# Substitutions in an antibody Fv against a Flavobacteriaceae IPExxxVDY family protein

The starting design is an antibody Fv set against the helices and loops of an IPExxxVDY family protein from Flavobacteriaceae. Structures and binding outcomes here are all computed, and none is measured.

Target: MELIDVMVFIPSFSKDKLICFKEKFLQGYISSDEFYESPKYSLPVLFETENFPEMWNYVLDKQGRSFTFYFENTNKIFCPKAAIQVNIDGSICLVLSVVDLDCAEEYESKLKNSFPDDKCVTSYSYFMPSSREDFYKSL

Starting design: VH: DVKLVESGGGLVKPGGSLKLSCAASGFTFSDYVMSWVRQTPEKRLEWVAIIGWLGKTKYYSDSVKGRFTISRDNAKNTLYLQMSSLKSEDTAMYYCTRDLDDYNPSGVFAYWGQGTSVTVSS VL: DIQMTQSPASLSASVGETVTITCRASGNIDNNLAWYQQKQGKSPQLLVYNANNLADGVPSRFSGSGSGTQYSLKINSLQPEDFGSYYCQHNYGVPFTFGGGTKLEIK

Here is the predicted structure of the unmutated complex.
Amino acid sequence: MELIDVMVFIPSFSKDKLICFKEKFLQGYISSDEFYESPKYSLPVLFETENFPEMWNYVLDKQGRSFTFYFENTNKIFCPKAAIQVNIDGSICLVLSVVDLDCAEEYESKLKNSFPDDKCVTSYSYFMPSSREDFYKSL
Amino acid sequence: DVKLVESGGGLVKPGGSLKLSCAASGFTFSDYVMSWVRQTPEKRLEWVAIIGWLGKTKYYSDSVKGRFTISRDNAKNTLYLQMSSLKSEDTAMYYCTRDLDDYNPSGVFAYWGQGTSVTVSS
Amino acid sequence: DIQMTQSPASLSASVGETVTITCRASGNIDNNLAWYQQKQGKSPQLLVYNANNLADGVPSRFSGSGSGTQYSLKINSLQPEDFGSYYCQHNYGVPFTFGGGTKLEIK
């Protein structure tokens, strides 16, 4: 089943916006990863853990600590998957993966209300930008 | 306190139409996904329809699809069920229900009204 | 579509007894199961969600358990106010379906 991504792009690092999204939208979602490394695919690895809260707190503590968190919740029939990407430059992608375009419109409204100053984009295949530069090129 | 009050039920002949209303109070109505659930005379519970926050996302049980329309008016804090082409098997107590969560709807019916009775009979 | 088979349909028990009601799904529902109580003449009320989470205000003598396709509601030390009907419901996607109900009567 192909899901539709509703993404909010936050160009500047904000611990408060990360916490807001997780607490409002991701209650009951479970992390899909079993092991966490930051940065991923980069040497040297600066932090690693098997514990989701430790990686979450590490990324929240300051800018420059990157990771992409993937979440699932089978109880959420309209939005079974989500993601949080924190980039090296401090930019953030918040993603809700929803089952159809009507759901995407509904979730886009909720996200715009919660993040009114940030860009919200709906896409079948939207690639999460790895930087502000990559985001602005994709517009 | 969450309060849901249904109205608009009654006696109707087969093939007829009826519009149910549910007045909501005690919570921010537009923050919640809402459903209609009915209870037959045999005491079976049947989910009827669910509607998203903007009223754009709507799903129906197969038994009512094409005959019933769920809608909402967020300015009036009211949920509706327009019923058409009514059949005897639509005879039931109709309940307005609110989803458990405001940001992550789950299809768990956390709050129920007192119901409104619909009887479809010749 | 997932169908819920609930048993028993009727149960008689005395105050102080422990009873168990079971619910079987025709396919895996990954703990997407709720239990409702309906007292005579009243609308249903949520008791349990996510298979084993008690709703707010529900006494601890109620407990839900199970996984996959098999689920149970257990009522320890039955009280007079516990008599009525009990329904399970899956929320593993639309359509949502309920079990046929269990009427719990005083012996």

Numbering is sequential along each chain. Binder residues are labelled heavy or light, and unlabelled residues belong to the target.

CDR-H2 lies along the target helix running from D102 past K110, with its backbone hydrogen bonded to E106. Heavy D31 and heavy K56 form salt bridges with K110 and E105. Heavy I50, T57, Y59 and P105 surround the loop residue F78, while CDR-H3 also reaches K24, F25, Y29 and K76. The light chain meets N75 and I77.

Each step alters the incumbent, the best design so far, and is judged against it.

## Heavy D101→N + heavy S106→T

In CDR-H3, heavy D101 forms a salt bridge with K76, and heavy S106 grazes N75, K76 and I77. The pair is expected to raise affinity greatly and becomes the incumbent.

The salt bridge disappears, and neither new residue makes much contact. However, light Y92 gains a backbone hydrogen bond with K76, light N32 packs against T74, and heavy N104 shifts its hydrogen bond from the F25 backbone to that of Q27. The benefit may come from this resettling of the loops.

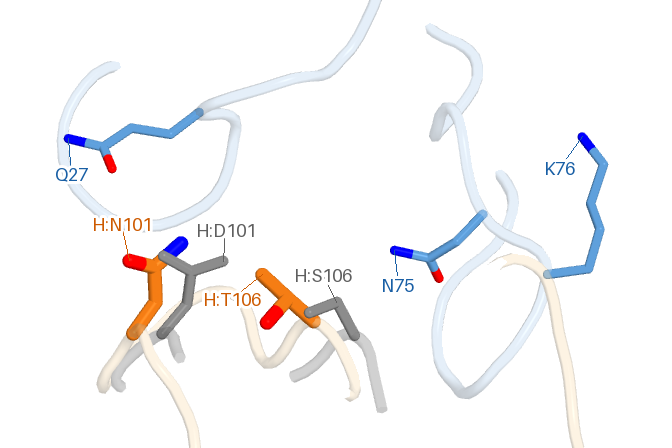
Heavy D101→N + heavy S106→T near Q27, N75 and K76, with old side chains gray, new ones orange and target residues blue. Dashes in these pictures mark polar contacts in a single prediction; the discussion ignores those that don't recur across predictions.

## Heavy N104→S + light D30→S

Heavy N104 bonds to the Q27 backbone and rests against Y29, while light D30 skims T74. With these substitutions, the binder is predicted to bind about as tightly, so the incumbent stays.

Heavy S104 keeps the hydrogen bond but loses Y29, and light S30 remains peripheral. Neither original side chain seems essential.

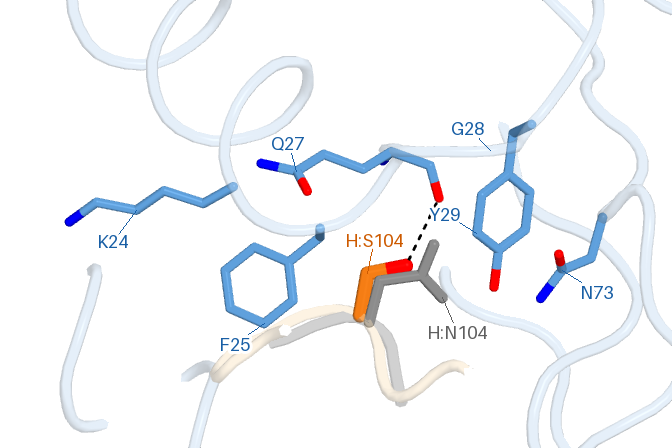
Heavy N104→S beside F25, Q27 and Y29.

## Heavy P105→K + heavy T106→I

Heavy P105 packs against F78, and heavy T106 lightly touches N75 and I77. In the predictions, this variant falls far behind the incumbent.

Heavy K105 bonds to T74, and heavy I106 reaches N75, I77 and F78. Yet heavy I50 loses F78 and heavy Y59 loses its bond to D100. Removing a rigid proline while enlarging its neighbor may disturb the fit around F78.

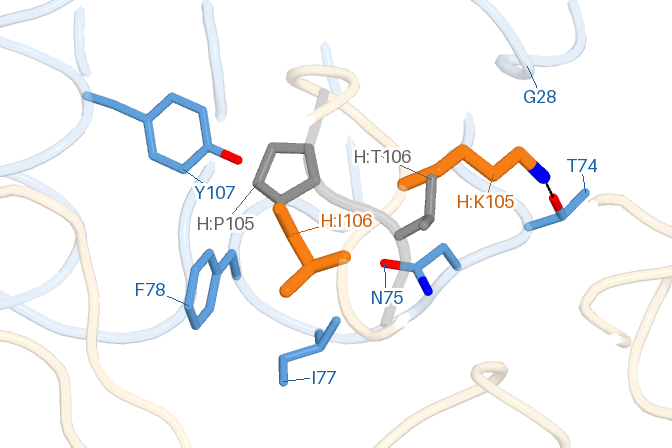
Heavy P105→K + heavy T106→I near T74, N75, I77 and F78.

## Heavy G107→R + light V94→D

Both original residues sit at the edge of I77. Predicted affinity is compromised, and the pair is dropped.

Heavy R107 hydrogen bonds to N75 and packs against I77, while light D94 makes no lasting contact. Heavy I50 again loses F78, and heavy T57 and Y59 lose bonds to D102 and D100. The arginine may push the chains apart, and aspartate is a poor neighbor for hydrophobic I77.

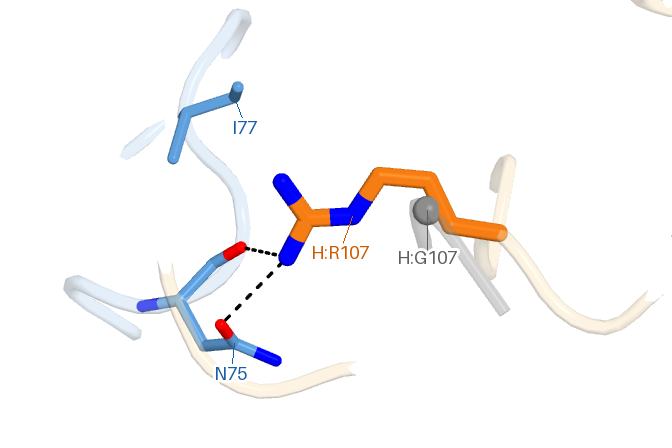
Heavy G107→R beside N75 and I77.

## Heavy T57→N + heavy G107→L

Heavy T57 packs against F78 and C103 and bonds to the backbone of D102 and C103. Heavy G107 only brushes I77. The pair is expected to lower affinity sharply and is discarded.

Heavy N57 gives up those contacts to lie against D102 and E106. Heavy L107 reaches I77 and F78, but heavy I50 loses F78. That loss accompanies both arginine and leucine at heavy 107, suggesting little room there, though asparagine may share the blame.

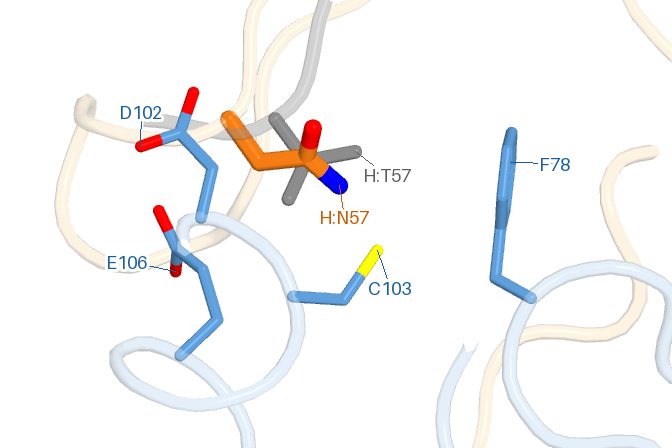
Heavy T57→N among F78, D102, C103 and E106.

## Heavy I50→P + light D30→K

Heavy I50 rests on F78, and light D30 skims T74. With this pair, the modelled binder holds the target far less tightly, and the incumbent remains.

Heavy P50 has no stable contact, light K30 stays peripheral, and heavy N104 loses Y29. Proline is the likelier culprit, since it removes hydrophobic packing and can distort a strand, but the charge reversal is not tested alone.

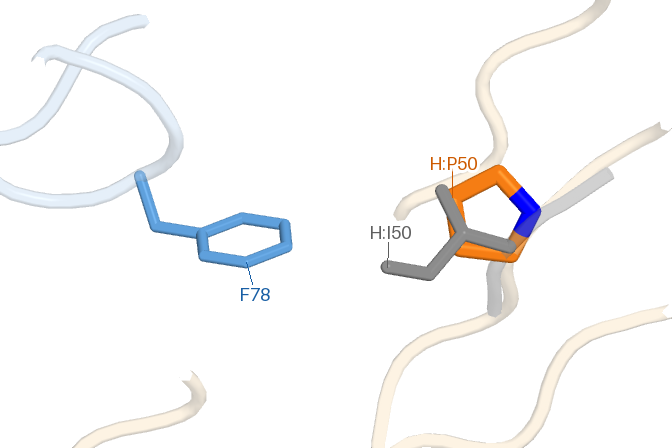
Heavy I50→P beside F78.

## Heavy L54→I + light F96→L

Heavy L54 lies against E106 and S109, and light F96 against I77. This variant is predicted to outperform the incumbent and replaces it.

Heavy I54 keeps the backbone bond to E106 and extends its packing to E105, whereas light L96 barely reaches I77. The branched isoleucine may suit the helix surface, or the smaller leucine may ease crowding.

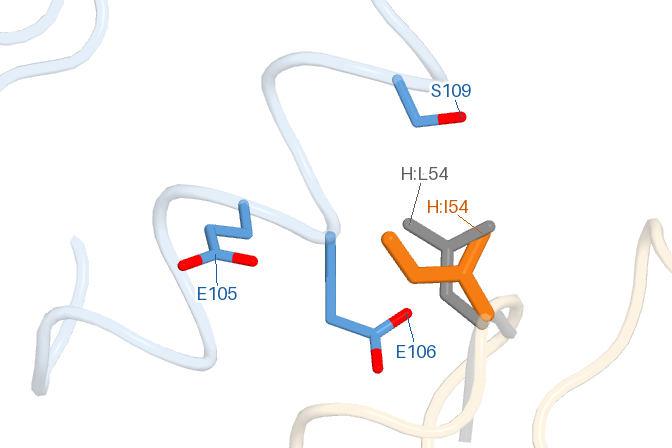
Heavy L54→I against E105, E106 and S109.

## Heavy D31→F + light N32→T

Heavy D31 forms a salt bridge with K110. Light N32 bonds to the T74 backbone and packs against T74 and N75. Predicted affinity is severely compromised, so neither substitution is kept.

Heavy F31 retains only a backbone bond to K110, light T32 retains only N75, and light Y92 loses K76. Polar anchors fail at both ends of the site, and either loss could explain the drop.

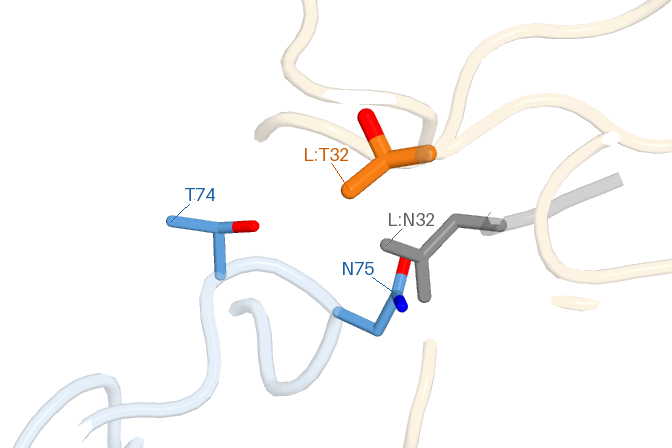
Light N32→T beside T74 and N75.

## Heavy I54→L + heavy N104→V

Heavy I54 covers E105, E106 and S109, and heavy N104 bonds to the Q27 backbone. The pair is expected to leave affinity roughly intact, and the incumbent stands.

The restored leucine loses E105, while heavy V104 trades the hydrogen bond for packing against F25 and Q27. Both changes may be neutral, or a loss may cancel a gain.

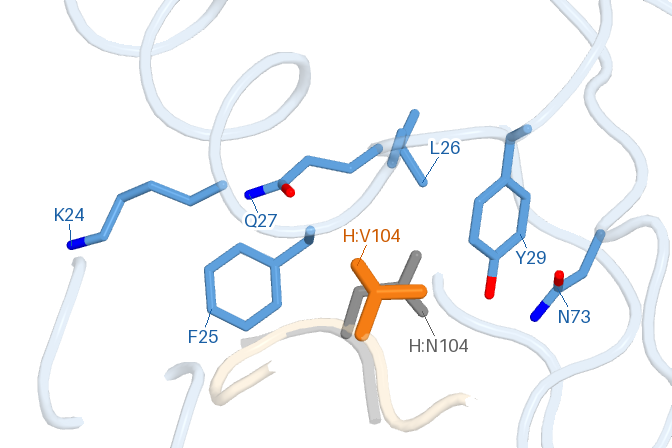
Heavy N104→V near F25, Q27 and Y29.

## Heavy T57→S + light Y92→Q

Heavy T57 packs against F78, C103 and E106. Light Y92 lies on T74 and K76 and bonds to K76 backbone to backbone. With both replaced, the binder is predicted to bind about as tightly, and neither change is adopted.

Heavy S57 loses F78 and C103 but packs against D102 and E106, and light Q92 keeps the backbone bond. The threonine's lost contacts therefore seem dispensable here, and cannot alone explain the earlier drop with asparagine.

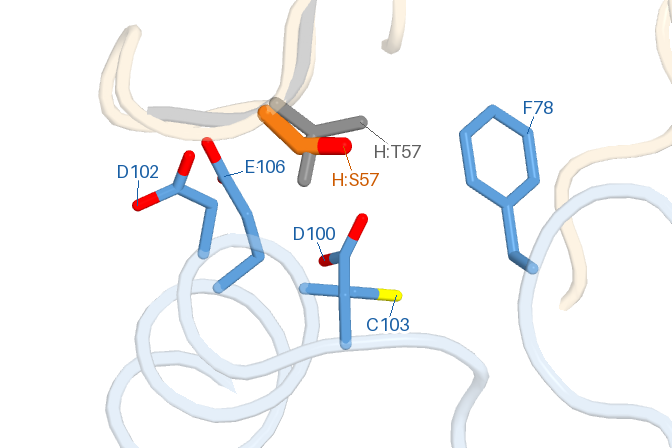
Heavy T57→S among F78, D102, C103 and E106.

## Heavy N104→V + light G93→D

Heavy N104 bonds to the Q27 backbone, and light G93 grazes I77. The computed result surpasses the incumbent, and both substitutions carry forward.

Heavy V104 packs against F25, Q27 and Y29, a partly aromatic patch that suits a compact hydrophobic residue. Light D93 lies against K76, where negative charge may help, although no salt bridge appears. Valine brought no net gain alongside heavy L54, so it cannot take sole credit.

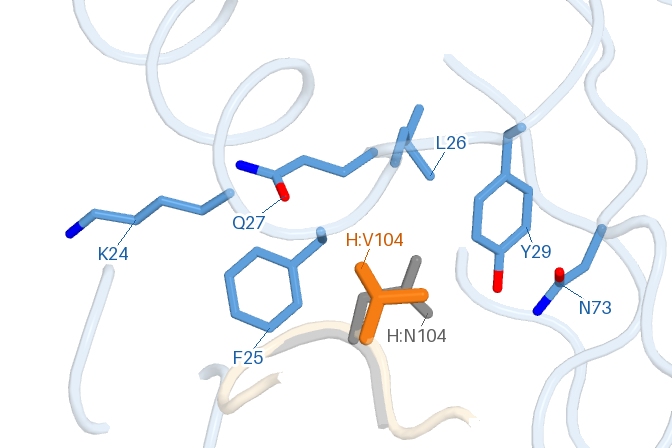
Heavy N104→V against F25, Q27 and Y29.

## Heavy I54→F + heavy T57→R

Heavy I54 rests on E106 and S109, while heavy T57 sits between F78 and the helix, bonding to D102, C103 and E106. Predicted affinity falls steeply, and the pair is rejected.

Heavy F54 keeps similar contacts. Heavy R57 still touches F78 and C103 but loses the hydrogen bonds, while heavy I50 loses F78 and heavy Y59 loses D100. The added bulk probably unseats CDR-H2.

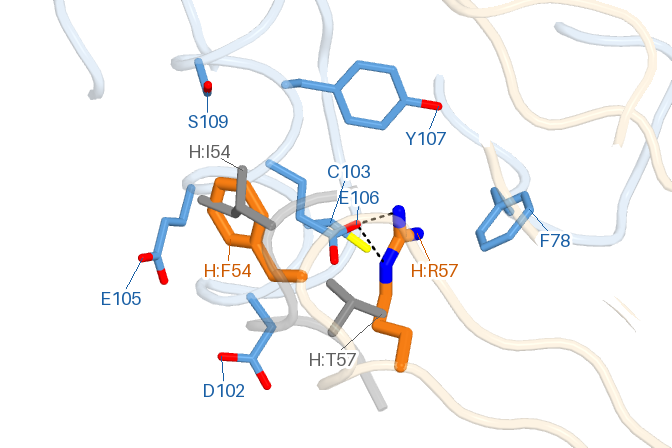
Heavy I54→F + heavy T57→R near F78, C103, E106 and S109.

## Heavy V33→E + heavy G55→D

Heavy V33 borders F78, and heavy G55 bonds to E106 through its backbone. With this pair, the binder is predicted to bind far less tightly, and the incumbent is retained.

The complex cannot be modelled reliably, so contacts offer no explanation. Plausibly, one new carboxylate sits poorly beside F78 and the other is repelled by E106.

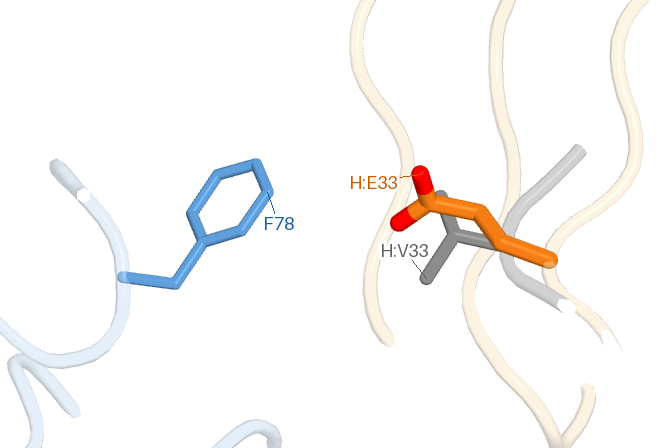
Heavy V33→E beside F78.

## Heavy I54→T + heavy V104→I

Heavy I54 packs against E106 and S109, and heavy V104 against F25, Q27 and Y29. This variant is predicted to trail the incumbent by a wide margin and is set aside.

Heavy T54 adds a hydrogen bond to E106 but loses S109, and heavy G55 loses its bond to E106. Heavy I104 keeps only Q27. Threonine may be too small and polar for its site, and isoleucine too large for its own.

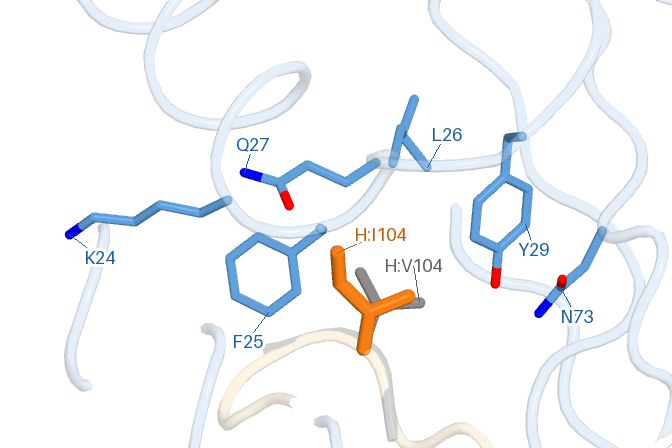
Heavy V104→I near F25, Q27 and Y29.

## Heavy G55→K + heavy Y59→F

Heavy G55 bonds to E106, while heavy Y59 packs against F78 and bonds to D100. The pair is expected to lower affinity and is not kept.

Heavy K55 preserves the backbone bond but finds no salt bridge. Heavy F59 keeps F78 and, lacking a hydroxyl, loses D100. Heavy T57 also loses its bond to D102, and heavy Y103 loses K110. The CDR-H2 turn may need glycine's flexibility.

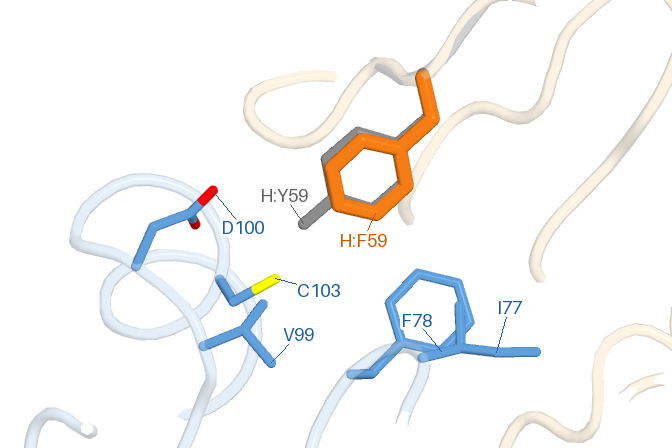
Heavy Y59→F near F78 and D100.

## Heavy Y59→F + light V94→L

Heavy Y59 contacts F78 and D100, and light V94 brushes I77. With these substitutions, modelled binding is about as tight, so the incumbent holds.

Heavy F59 again loses D100, while light L94 packs against I77 and light D93 loses K76. This points to heavy G55→K as the previous step's main problem, unless the leucine is offsetting a cost from the missing hydroxyl.

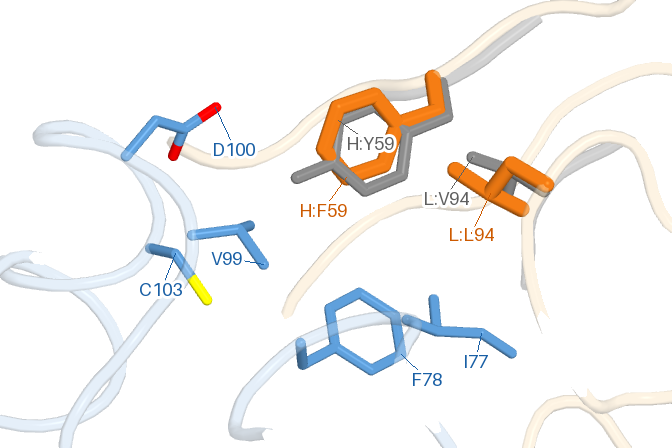
Heavy Y59→F + light V94→L near I77, F78 and D100.

## The resulting design

The best design carries heavy L54→I + D101→N + N104→V + S106→T and light G93→D + F96→L. It has a confidently modelled interface and is predicted to bind far better than the starting design.

Final design: VH: DVKLVESGGGLVKPGGSLKLSCAASGFTFSDYVMSWVRQTPEKRLEWVAIIGWIGKTKYYSDSVKGRFTISRDNAKNTLYLQMSSLKSEDTAMYYCTRDLNDYVPTGVFAYWGQGTSVTVSS VL: DIQMTQSPASLSASVGETVTITCRASGNIDNNLAWYQQKQGKSPQLLVYNANNLADGVPSRFSGSGSGTQYSLKINSLQPEDFGSYYCQHNYDVPLTFGGGTKLEIK

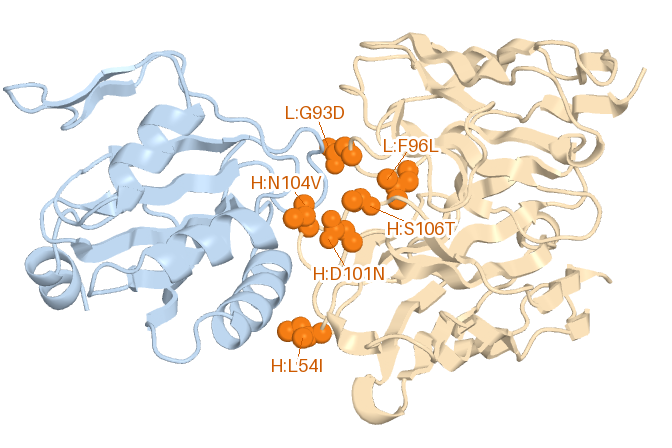
The whole final complex, with the target pale blue, the binder pale orange and side chains that differ from the start as orange spheres.

## What this target wants from a binder

The predictions favor a close fit of CDR-H2 to the helix around E106: isoleucine or leucine at heavy 54, glycine at heavy 55, and threonine or serine at heavy 57. Heavy W53, K56 and Y103 make extensive contacts but were never varied.

Around F78, they favor hydrophobic packing from heavy I50, heavy P105 and an aromatic ring at heavy 59. Every variant that loses the heavy I50 contact fares worse.

At the edges, they favor keeping heavy D31 for K110, light N32 for T74 and the light 92 backbone bond with K76. Compact valine at heavy 104, paired with light D93, is also favored. Because substitutions come in pairs, these individual preferences remain inferences.

The predictions argue against bulk at heavy 57 or 107, proline at heavy 50, and new charges at heavy 33 or 55. They also caution against simply adding contacts: the largest predicted gain gives up a salt bridge, while several losing variants gain hydrogen bonds but loosen the packing around F78.